# Fitting an antibody to a clostridial DUF1738 protein

The target is a DUF1738 domain-containing protein from Clostridium sp., possibly just one domain of it: MSNREIISTEAMLRGFEYTGDNLFTFQEWKNRGYSVKKGEKAFLQTSIWKRTTKKDKDGKEISKMFMTKASLFTIDQVQLLN

The starting binder is an antibody Fv with a heavy and a light chain: VH: QVQLQESGPGLVKPSETLSLTCTVSGGSMSSGKQFFGWIRQPPGKGLEWIGSIFTSGSTAYNPSLKSRVTISVDTSKNQFSLKMNSMTAADTAVYYCARLEAFRTSGGRLVLLAFGEYWGQGTLVTVSS VL: QSALTQPPSVSGAPGQRVAISCTGSSANIGGGEPVHWYQQLPRTAPKLLIYGNSNRASGVPDRFSGSQSGTSASLVITGLQPEDEADYFCQSVDSSLSAKVFGTGTKVTVL

The two are predicted to dock like this:
């Protein structure tokens, strides 16, 4: 199950329609030029896939996937960065 | 005064497909984003959520039923529908359509979504040979 | 799937207090998912009574109250009246089932 499918399903259960661009982690919002408004709490906490890349002894890149918890905020909980 | 009304057959043979329609009157599905659901209740028993749909067409299904359920919406007709394949005697139930309502907590910030005031009267669907 | 368990029945005389438990788990109520309560009068559709653990829906008398603690929720009816005789269901979201879940239901009888 992809991260998009996981997030969409969990959001819909709680009455939020995920569009792909309206629900992100704190860091993802920050990368997009937004900050979480003061006092807001995550709308959704769920486990999603995350990739890490490491190098072996020979300098060759190795990619691994693992589940980690993410805290997601809606577009209504954020504002533009100064 | 918004009203919801289920329509469709009351008798379905085993292995056949149930098709139900919920018609919304006294209001328009086109006015803003709205959220509807299907719930069923076997006679004398509890309630089971089947699935839900936004007026945009986005859906969520009970995973226990997802492989055989399709919910769709036609906002121009003020209708949404349920199709459920491969019916068995265990699917005999009263089927309700309902509108979900957005609510804020007493703290004012959190929006909660619950089935609200507007339910259809329910339609009994019997699965029998 | 009985993710939320309720007593099958409770009873009380008019004017008395009754309480209905809704026992869940860390996958639902204990995980912070809100609890809603519905009243179902005989041969009618359910009606929202309490949302978000403790908030009364519009038009619901203040003799109905809801609360949540740990993995469980409770609906309390004080000043029990004959018209309160109905089935009562709790409802939440279960994260392990990825579904909206209803409680097993409680019949309230007014003696």
């Amino acid at each position: 199950m992809s991260n998009r499918e996981i997030i969409s399903t969990e959001a819909m259960l709680r009455g939020f329609e995920y569009t792909g661009d309206n629900l992100f982690t704190f860091q993802e919002w920050k990368n997009r030029g937004y900050s979480v408004k003061k006092g807001e709490k995550a709308f959704l906490q769920t486990s999603i896939w995350k990739r890490t890349t490491k190098k072996d002894k020979d300098g060759k890149e190795i990619s691994k996937m693992f589940m980690t918890k993410a805290s997601l905020f809606t577009i209504d909980q954020v504002q533009l960065l100064n | 005064q918004v009203q919801l009304q289920e329509s469709g057959p009351g008798l379905v043979k085993p292995s056949e497909t149930l098709s139900l329609t919920c018609t919304v009157s006294g209001g328009s599905m086109s006015s803003g984003k709205q959220f509807f659901g299907w719930i069923r209740q076997p006679p004398g028993k509890g309630l089971e959520w089947i699935g839900s749909i936004f007026t945009s067409g986005s859906t969520a299904y009970n995973p226990s039923l997802k492989s055989r359920v399709t919910i769709s919406v036609d906002t121009s007709k003020n209708q949404f529908s349920l199709k459920m394949n491969s019916m068995t005697a265990a699917d005999t139930a009263v089927y309700y359509c309902a509108r979900l309502e957005a609510f804020r907590t007493s703290g004012g910030r959190l929006v909660l979504l619950a089935f609200g005031e507007y339910w259809g009267q329910g339609t009994l669907v019997t699965v029998s040979s | 799937q009985s993710a939320l368990t309720q007593p099958p029945s409770v009873s009380g005389a008019p004017g008395q207090r009754v309480a209905i438990s809704c026992t869940g788990s860390s996958a639902n109520i204990g995980g912070g998912e809100p609890v809603h309560w519905y009243q179902q009068l005989p041969r009618t559709a359910p009606k929202l009574l309490i949302y978000g653990n403790s908030n009364r829906a519009s038009g619901v008398p203040d003799r109905f109250s809801g609360s949540q603690s740990g993995t469980s929720a409770s609906l309390v009816i004080t000043g029990l009246q004959p018209e309160d005789e109905a089935d009562y269901f709790c409802q939440s979201v279960d994260s392990s089932l990825s579904a909206k879940v209803f409680g097993t239901g409680t019949k309230v009888t007014v003696l």

The site centers on the end of a target helix, carrying Glu10, Met12, Leu13 and Arg14, and the loop that follows, Gly15 to Glu17. The heavy chain mostly faces Met12 and the loop, while the light chain meets Glu10, Leu13 and Arg14.

Antibody residues are marked heavy or light and numbered sequentially along each chain. All structures and changes in binding here come from computation, and none was measured. Each mutant is built on and compared with the baseline, the best design up to that point.

## The heavy chain at Glu17 and Met12

Q: Heavy Lys33 forms a salt bridge with target Glu17. What does asparagine in its place do?

A: The mutant is predicted to bind more weakly, so the lysine stays. Asparagine still hydrogen bonds to Glu17, but a short, neutral amide probably cannot make up for the lost charge pairing.

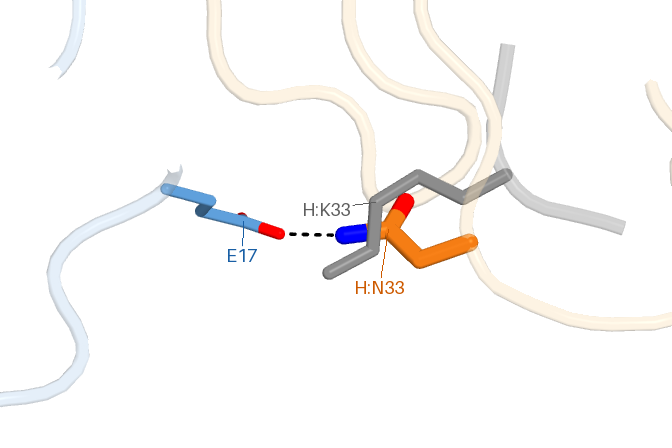
Asparagine in place of heavy Lys33 near target Glu17, with the old side chain gray, the new one orange and target residues blue. Only one of the repeated predictions is pictured each time, with dashes for its possible hydrogen bonds; only those that persist from model to model count as bonds in the text.

Q: What about glycine in place of heavy Ala60, which rests against target Met12?

A: Computed binding hardly moves, and the baseline stands. Glycine only grazes Met12, and heavy Ser58 loses its packing there, but heavy Trp49 now leans on the methionine, which may compensate.

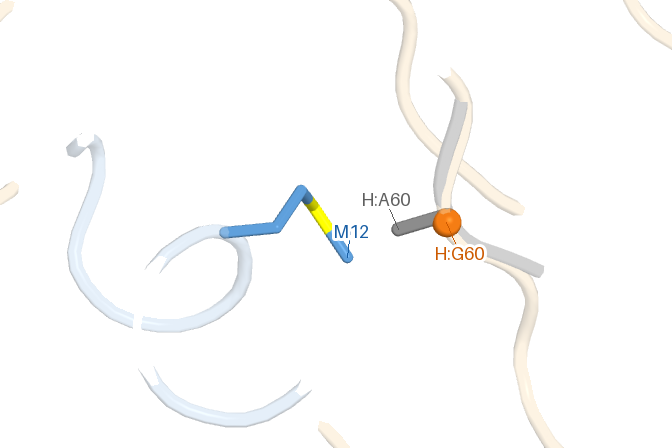
Glycine in place of heavy Ala60, with target Met12.

## The CDR3 loops around Arg14 and Gly15

Q: Heavy Leu113 lies against target Gly15, and light Ala99 brushes target Leu13. What happens with tyrosine in place of the leucine and threonine in place of the alanine?

A: The predicted effect is about neutral, and neither edit is kept. The tyrosine spreads over target Arg14, Gly15 and Phe43, while the threonine stays as peripheral as the alanine was. There seems to be room for a ring, though the wider contact brings this pair no advantage.

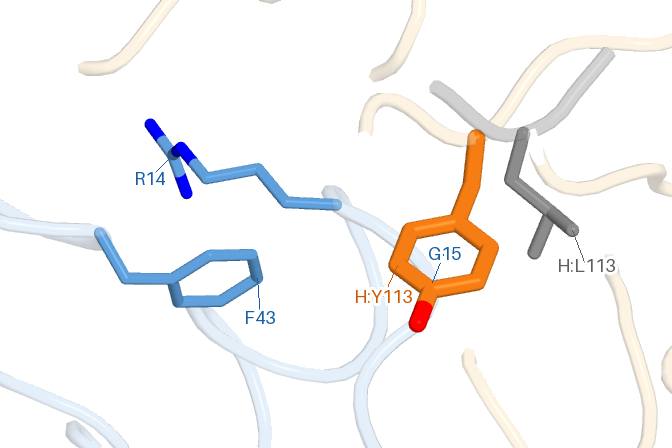
Tyrosine in place of heavy Leu113, with target Arg14, Gly15 and Phe43.

Q: Heavy Ala102 has no steady contact with the target. Does asparagine in its place matter?

A: Computed binding goes up, and this mutant becomes the baseline. Asn102 just reaches target Gly15, and heavy Leu113 now also packs against target Arg14. With so little direct contact, the gain may come from how CDR-H3 settles onto the end of the helix.

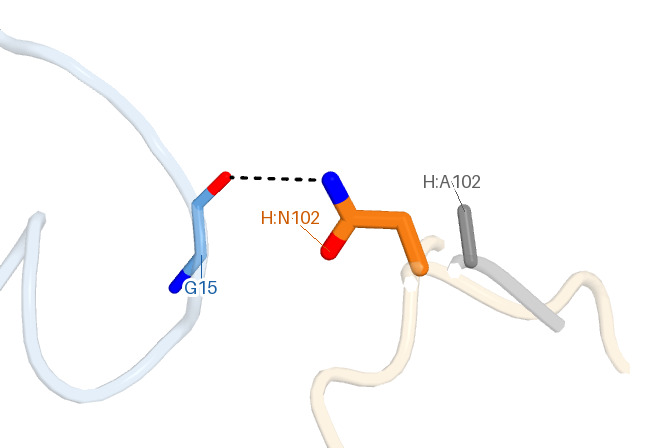
Asparagine in place of heavy Ala102, with target Gly15.

Q: Light Ser95 sits at the fringe of target Glu10 and Arg14. How does aspartate in its place fare?

A: It is expected to hurt, and the serine remains. The aspartate makes a salt bridge with Arg14 but also brings its negative charge close to Glu10. Repulsion from that neighbor plausibly outweighs the new attraction.

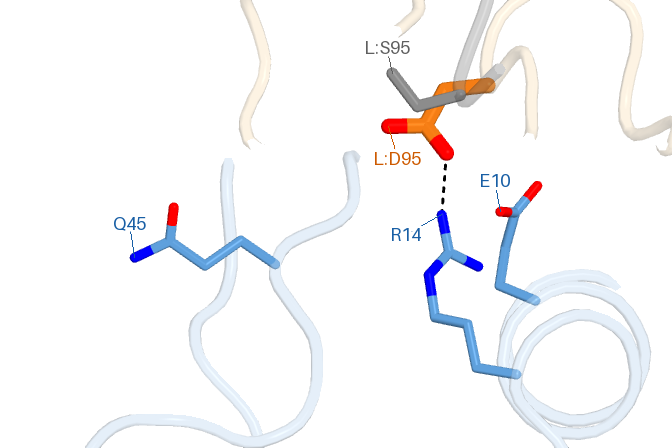
Aspartate in place of light Ser95, with target Glu10, Arg14 and Gln45.

## Polar contacts at Glu17 and Arg14

Q: Heavy Ser56 hydrogen bonds to target Glu17, and light Glu33 forms a salt bridge with target Arg14. What follows from arginine in place of the serine and glycine in place of the glutamate?

A: This mutant is far less likely to bind, by the model, and is dropped. It has no reliable pose to inspect. Glycine cannot pair with Arg14, and arginine, despite its suitable charge, may be too long for the serine's spot. Either edit or both could be responsible.

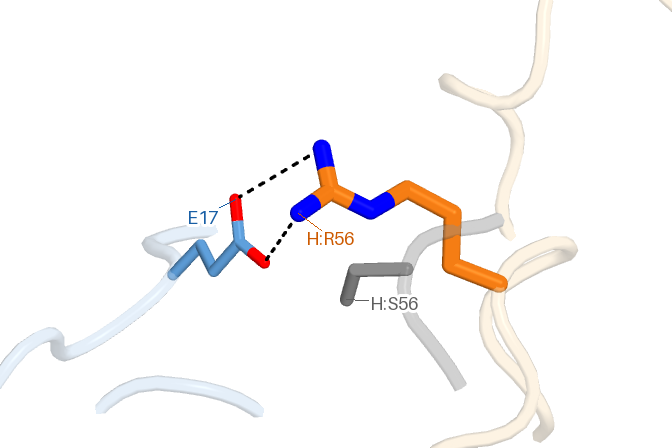
Arginine in place of heavy Ser56, with target Glu17.

## CDR-H3 and its neighbor in CDR-H1

Q: Heavy Val111 skims target Arg14 and Phe43. What does isoleucine in its place change?

A: Predicted binding stays much the same, so the valine is retained. Isoleucine only skims Arg14, and an extra carbon this far toward the rim apparently has little to grip.

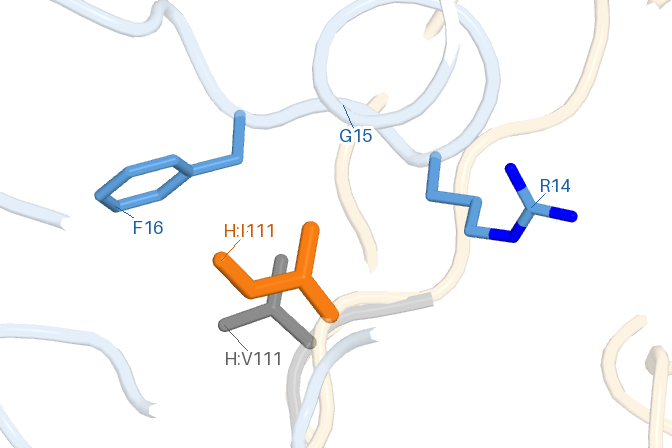
Isoleucine in place of heavy Val111, with target Arg14, Gly15 and Phe16.

Q: And glycine in place of heavy Leu113, which in this baseline covers target Arg14 and Gly15?

A: Computed binding falls sharply, the model finds no convincing pose, and the leucine stays. Since tyrosine was tolerated here, the position probably needs bulk more than one exact shape. Glycine removes that bulk and may also loosen the loop.

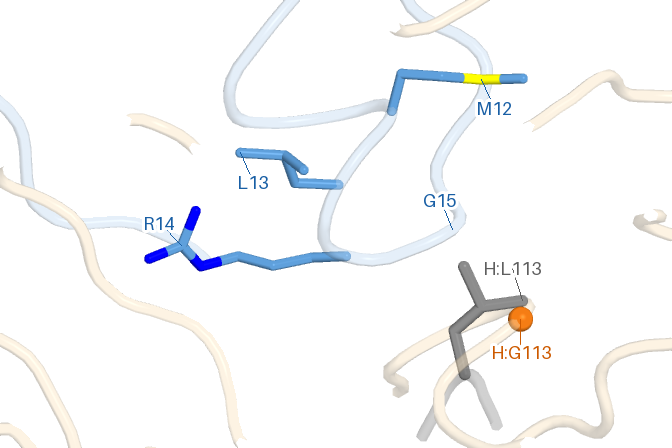
Glycine in place of heavy Leu113, with target Met12, Leu13, Arg14 and Gly15.

Q: Heavy Phe35 presses on target Met12 and Gly15, while heavy Leu112 makes no lasting target contact. What comes of leucine in place of Phe35 and tyrosine in place of Leu112?

A: The mutant is predicted to bind more tightly, and both edits enter the baseline. Leu35 touches Met12 and Gly15 only lightly, Tyr112 has no steady contact, and heavy Lys33 now packs against target Glu17 as well as pairing with its charge. The loops may be sitting more comfortably, but the contacts explain little and neither edit can be credited alone.

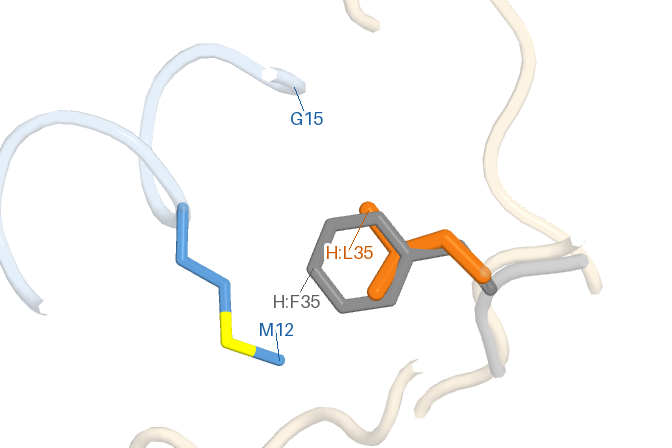
Leucine in place of heavy Phe35, with target Met12 and Gly15.

Q: Heavy Phe103 makes no steady target contact. What is the effect of valine in its place?

A: The model sees essentially no change in binding, and the baseline is kept. Valine also stays clear of the target. Next door, heavy Asn102 gains a hydrogen bond to the backbone of target Gly15, which evidently is not enough to shift the prediction.

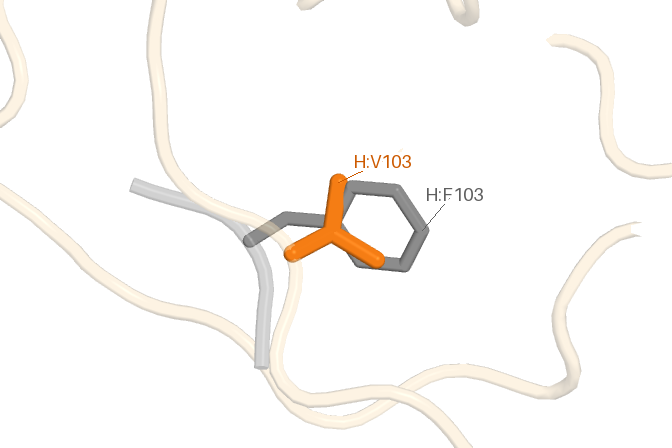
Valine in place of heavy Phe103, with no target residue close enough to be drawn.

## CDR-L3 at Leu13

Q: Light Val93 packs against target Leu13, and light Lys100 hydrogen bonds to that residue's backbone. What about tryptophan in place of Val93 and tyrosine in place of Lys100?

A: The predicted effect is strongly negative, with no dependable pose, and both edits are discarded. Two large rings may crowd the space around Leu13, and tyrosine may be unable to reproduce the backbone bond. Their separate effects are unknown.

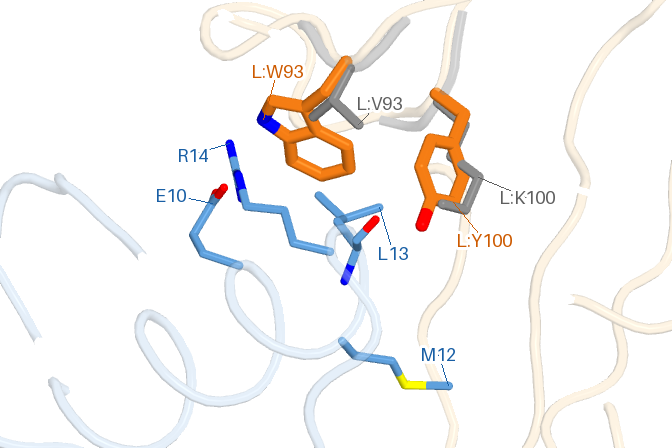
Tryptophan in place of light Val93 and tyrosine in place of light Lys100, overlaid on the baseline's pose with target Glu10, Met12, Leu13 and Arg14.

## CDR-H2 and its neighbors along Met12 to Glu17

Q: Heavy Lys33 packs and pairs with target Glu17, and heavy Phe54 lies across target Met12, Phe16 and Glu17. How does the design do with asparagine in place of Lys33 and histidine in place of Phe54?

A: Computed binding goes down, and the baseline holds. Asn33 scarcely reaches Glu17, His54 keeps only a faint touch on Met12, and heavy Ser56 and Ser58 both lose their hydrogen bonds to Glu17. The asparagine was already unfavorable alone, so the histidine's share is unclear.

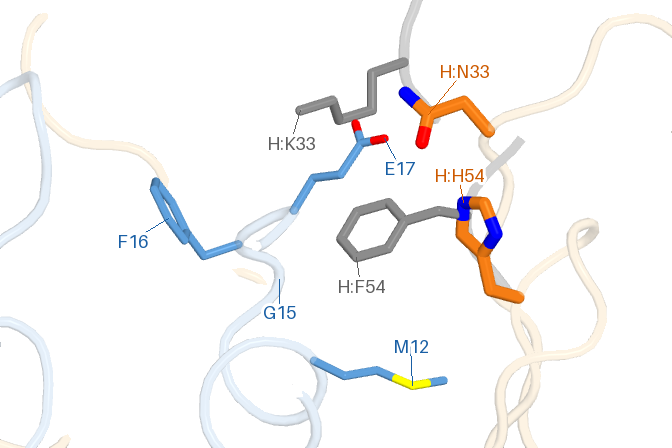
Histidine in place of heavy Phe54 and asparagine in place of heavy Lys33, with target Met12, Gly15, Phe16 and Glu17.

Q: Heavy Ala60 rests on target Met12, and heavy Asn102 grazes target Gly15. What do methionine in place of Ala60 and leucine in place of Asn102 do?

A: Together they are expected to hurt badly, and neither is kept. Met60 contacts target Thr9, Met12 and Leu13, but heavy Phe54 loses target Phe16, and Leu102 only brushes target Arg14. The long methionine may push the partners out of register, though giving up the earlier gain from asparagine could matter as much.

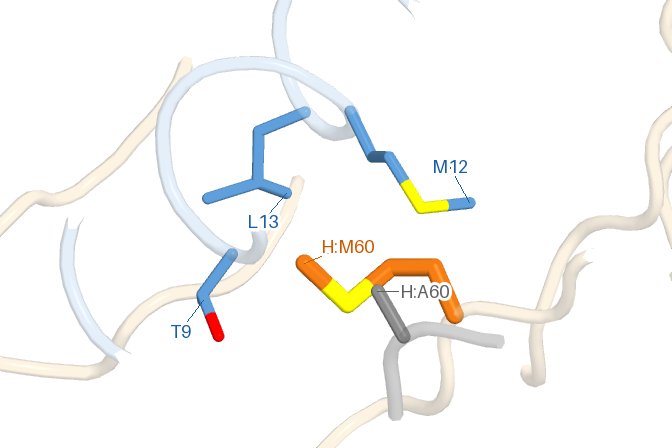
Methionine in place of heavy Ala60, with target Thr9, Met12 and Leu13.

Q: Heavy Ser58 hydrogen bonds to target Glu17, close to where heavy Phe54 spans Met12, Phe16 and Glu17. What happens with tyrosine in place of Ser58 and histidine in place of Phe54?

A: The mutant is predicted to bind much more weakly and is set aside. Tyr58 packs on target Ser8 and Met12 instead of bonding to Glu17, His54 hardly touches Met12, and heavy Ser56 loses its Glu17 bond too. New packing on the helix seems a poor trade for the hold on the loop.

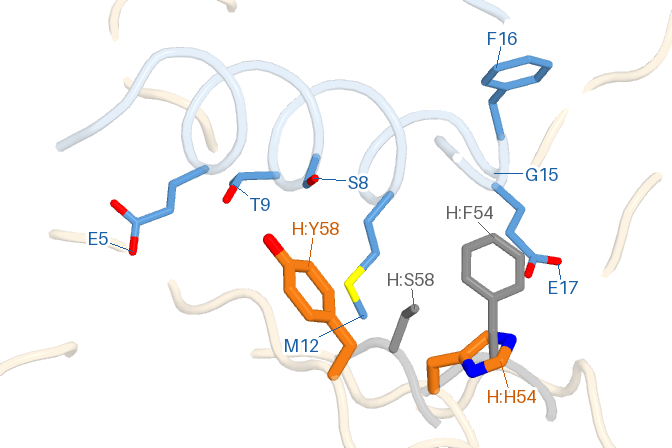
Tyrosine in place of heavy Ser58 and histidine in place of heavy Phe54, with target residues including Ser8, Met12, Phe16 and Glu17.

Q: What does valine in place of heavy Phe54 do alone, at that same spot over target Met12, Phe16 and Glu17?

A: Computed binding drops steeply, so the phenylalanine stays. Valine still packs against Met12 but reaches neither Phe16 nor Glu17. Histidine also lost those contacts, which suggests that this surface needs a side chain that is both broad and nonpolar.

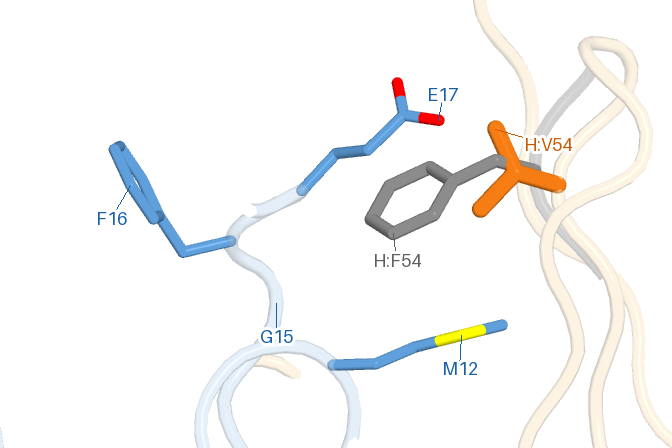
Valine in place of heavy Phe54, with target Met12, Gly15, Phe16 and Glu17.

## The backbone of Leu13 and Gly15

Q: Light Lys100 hydrogen bonds to the backbone of target Leu13, while heavy Phe103 has no steady contact. What about glutamine in place of Lys100 together with valine in place of Phe103?

A: The predicted effect is positive, and both edits are carried forward. Gln100 keeps the Leu13 bond, Val103 stays off the target, and heavy Asn102 again bonds to the backbone of target Gly15. Valine alone made no difference on this baseline, which points to the glutamine, by itself or in combination. A neutral donor may be easier to bury than lysine, especially near the positive target Arg14.

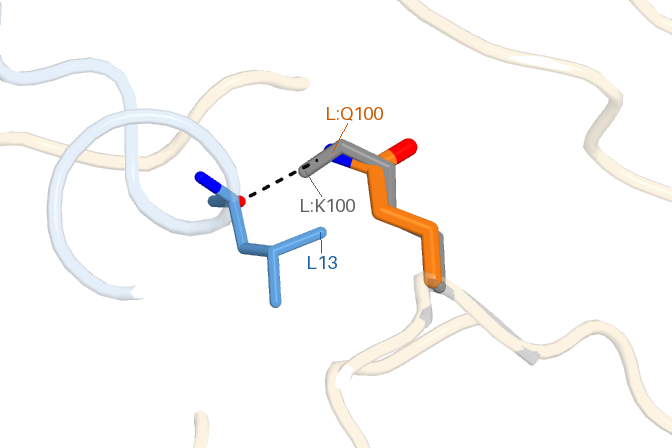
Glutamine in place of light Lys100, with target Leu13.

## The resulting complex

That last mutant is the best design overall: VH: QVQLQESGPGLVKPSETLSLTCTVSGGSMSSGKQLFGWIRQPPGKGLEWIGSIFTSGSTAYNPSLKSRVTISVDTSKNQFSLKMNSMTAADTAVYYCARLENVRTSGGRLVYLAFGEYWGQGTLVTVSS VL: QSALTQPPSVSGAPGQRVAISCTGSSANIGGGEPVHWYQQLPRTAPKLLIYGNSNRASGVPDRFSGSQSGTSASLVITGLQPEDEADYFCQSVDSSLSAQVFGTGTKVTVL

It carries heavy Leu35, Asn102, Val103 and Tyr112, plus light Gln100. It is predicted to bind far more tightly than the starting antibody, and its modelled interface is confident. In this model, heavy Tyr112 packs on target Phe16 and Phe43, and heavy Arg109 forms a salt bridge with target Glu40. Heavy Lys33 still packs against target Glu17, though without the salt bridge.

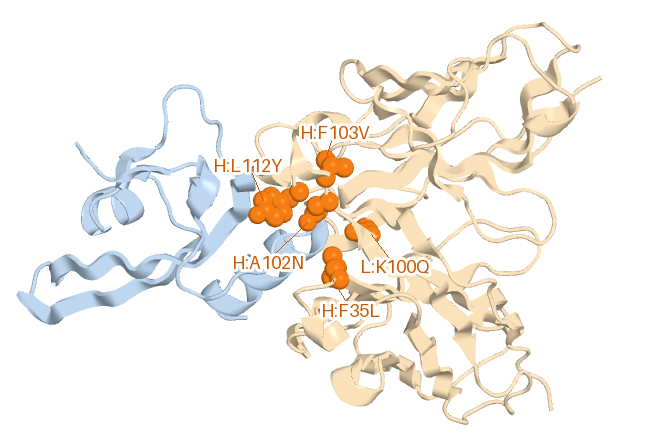
The final complex, with the target pale blue, the binder pale orange and side chains that differ from the start as orange spheres.

## What this target wants

The predictions favor a broad, nonpolar ring at heavy 54, spanning target Met12, Phe16 and Glu17. Around Glu17 they favor lysine at heavy 33 and small hydrogen-bonding serines at heavy 56 and 58, although the serines were only ever replaced in paired edits. Beside Met12, heavy 60 does well when small.

At the end of the helix, they favor a substantial side chain at heavy 113, asparagine at heavy 102 and a neutral hydrogen-bond donor at light 100. The best design also cradles target Leu13 with heavy Trp49 and light Val93, pairs target Arg14 with light Glu33, and bonds to target Glu10 through light Ser98. Heavy Leu35 and Tyr112 are supported as a pair, while heavy 103 and 111 tolerate the nonpolar swaps tried.

The model argues against shrinking heavy 54 or 113, putting an acid at light 95 beside target Glu10, and crowding Leu13 with two large rings. Across these mutants, extra contacts alone do not raise predicted binding, and the favored designs preserve the hold on the target's stretch from Met12 to Glu17.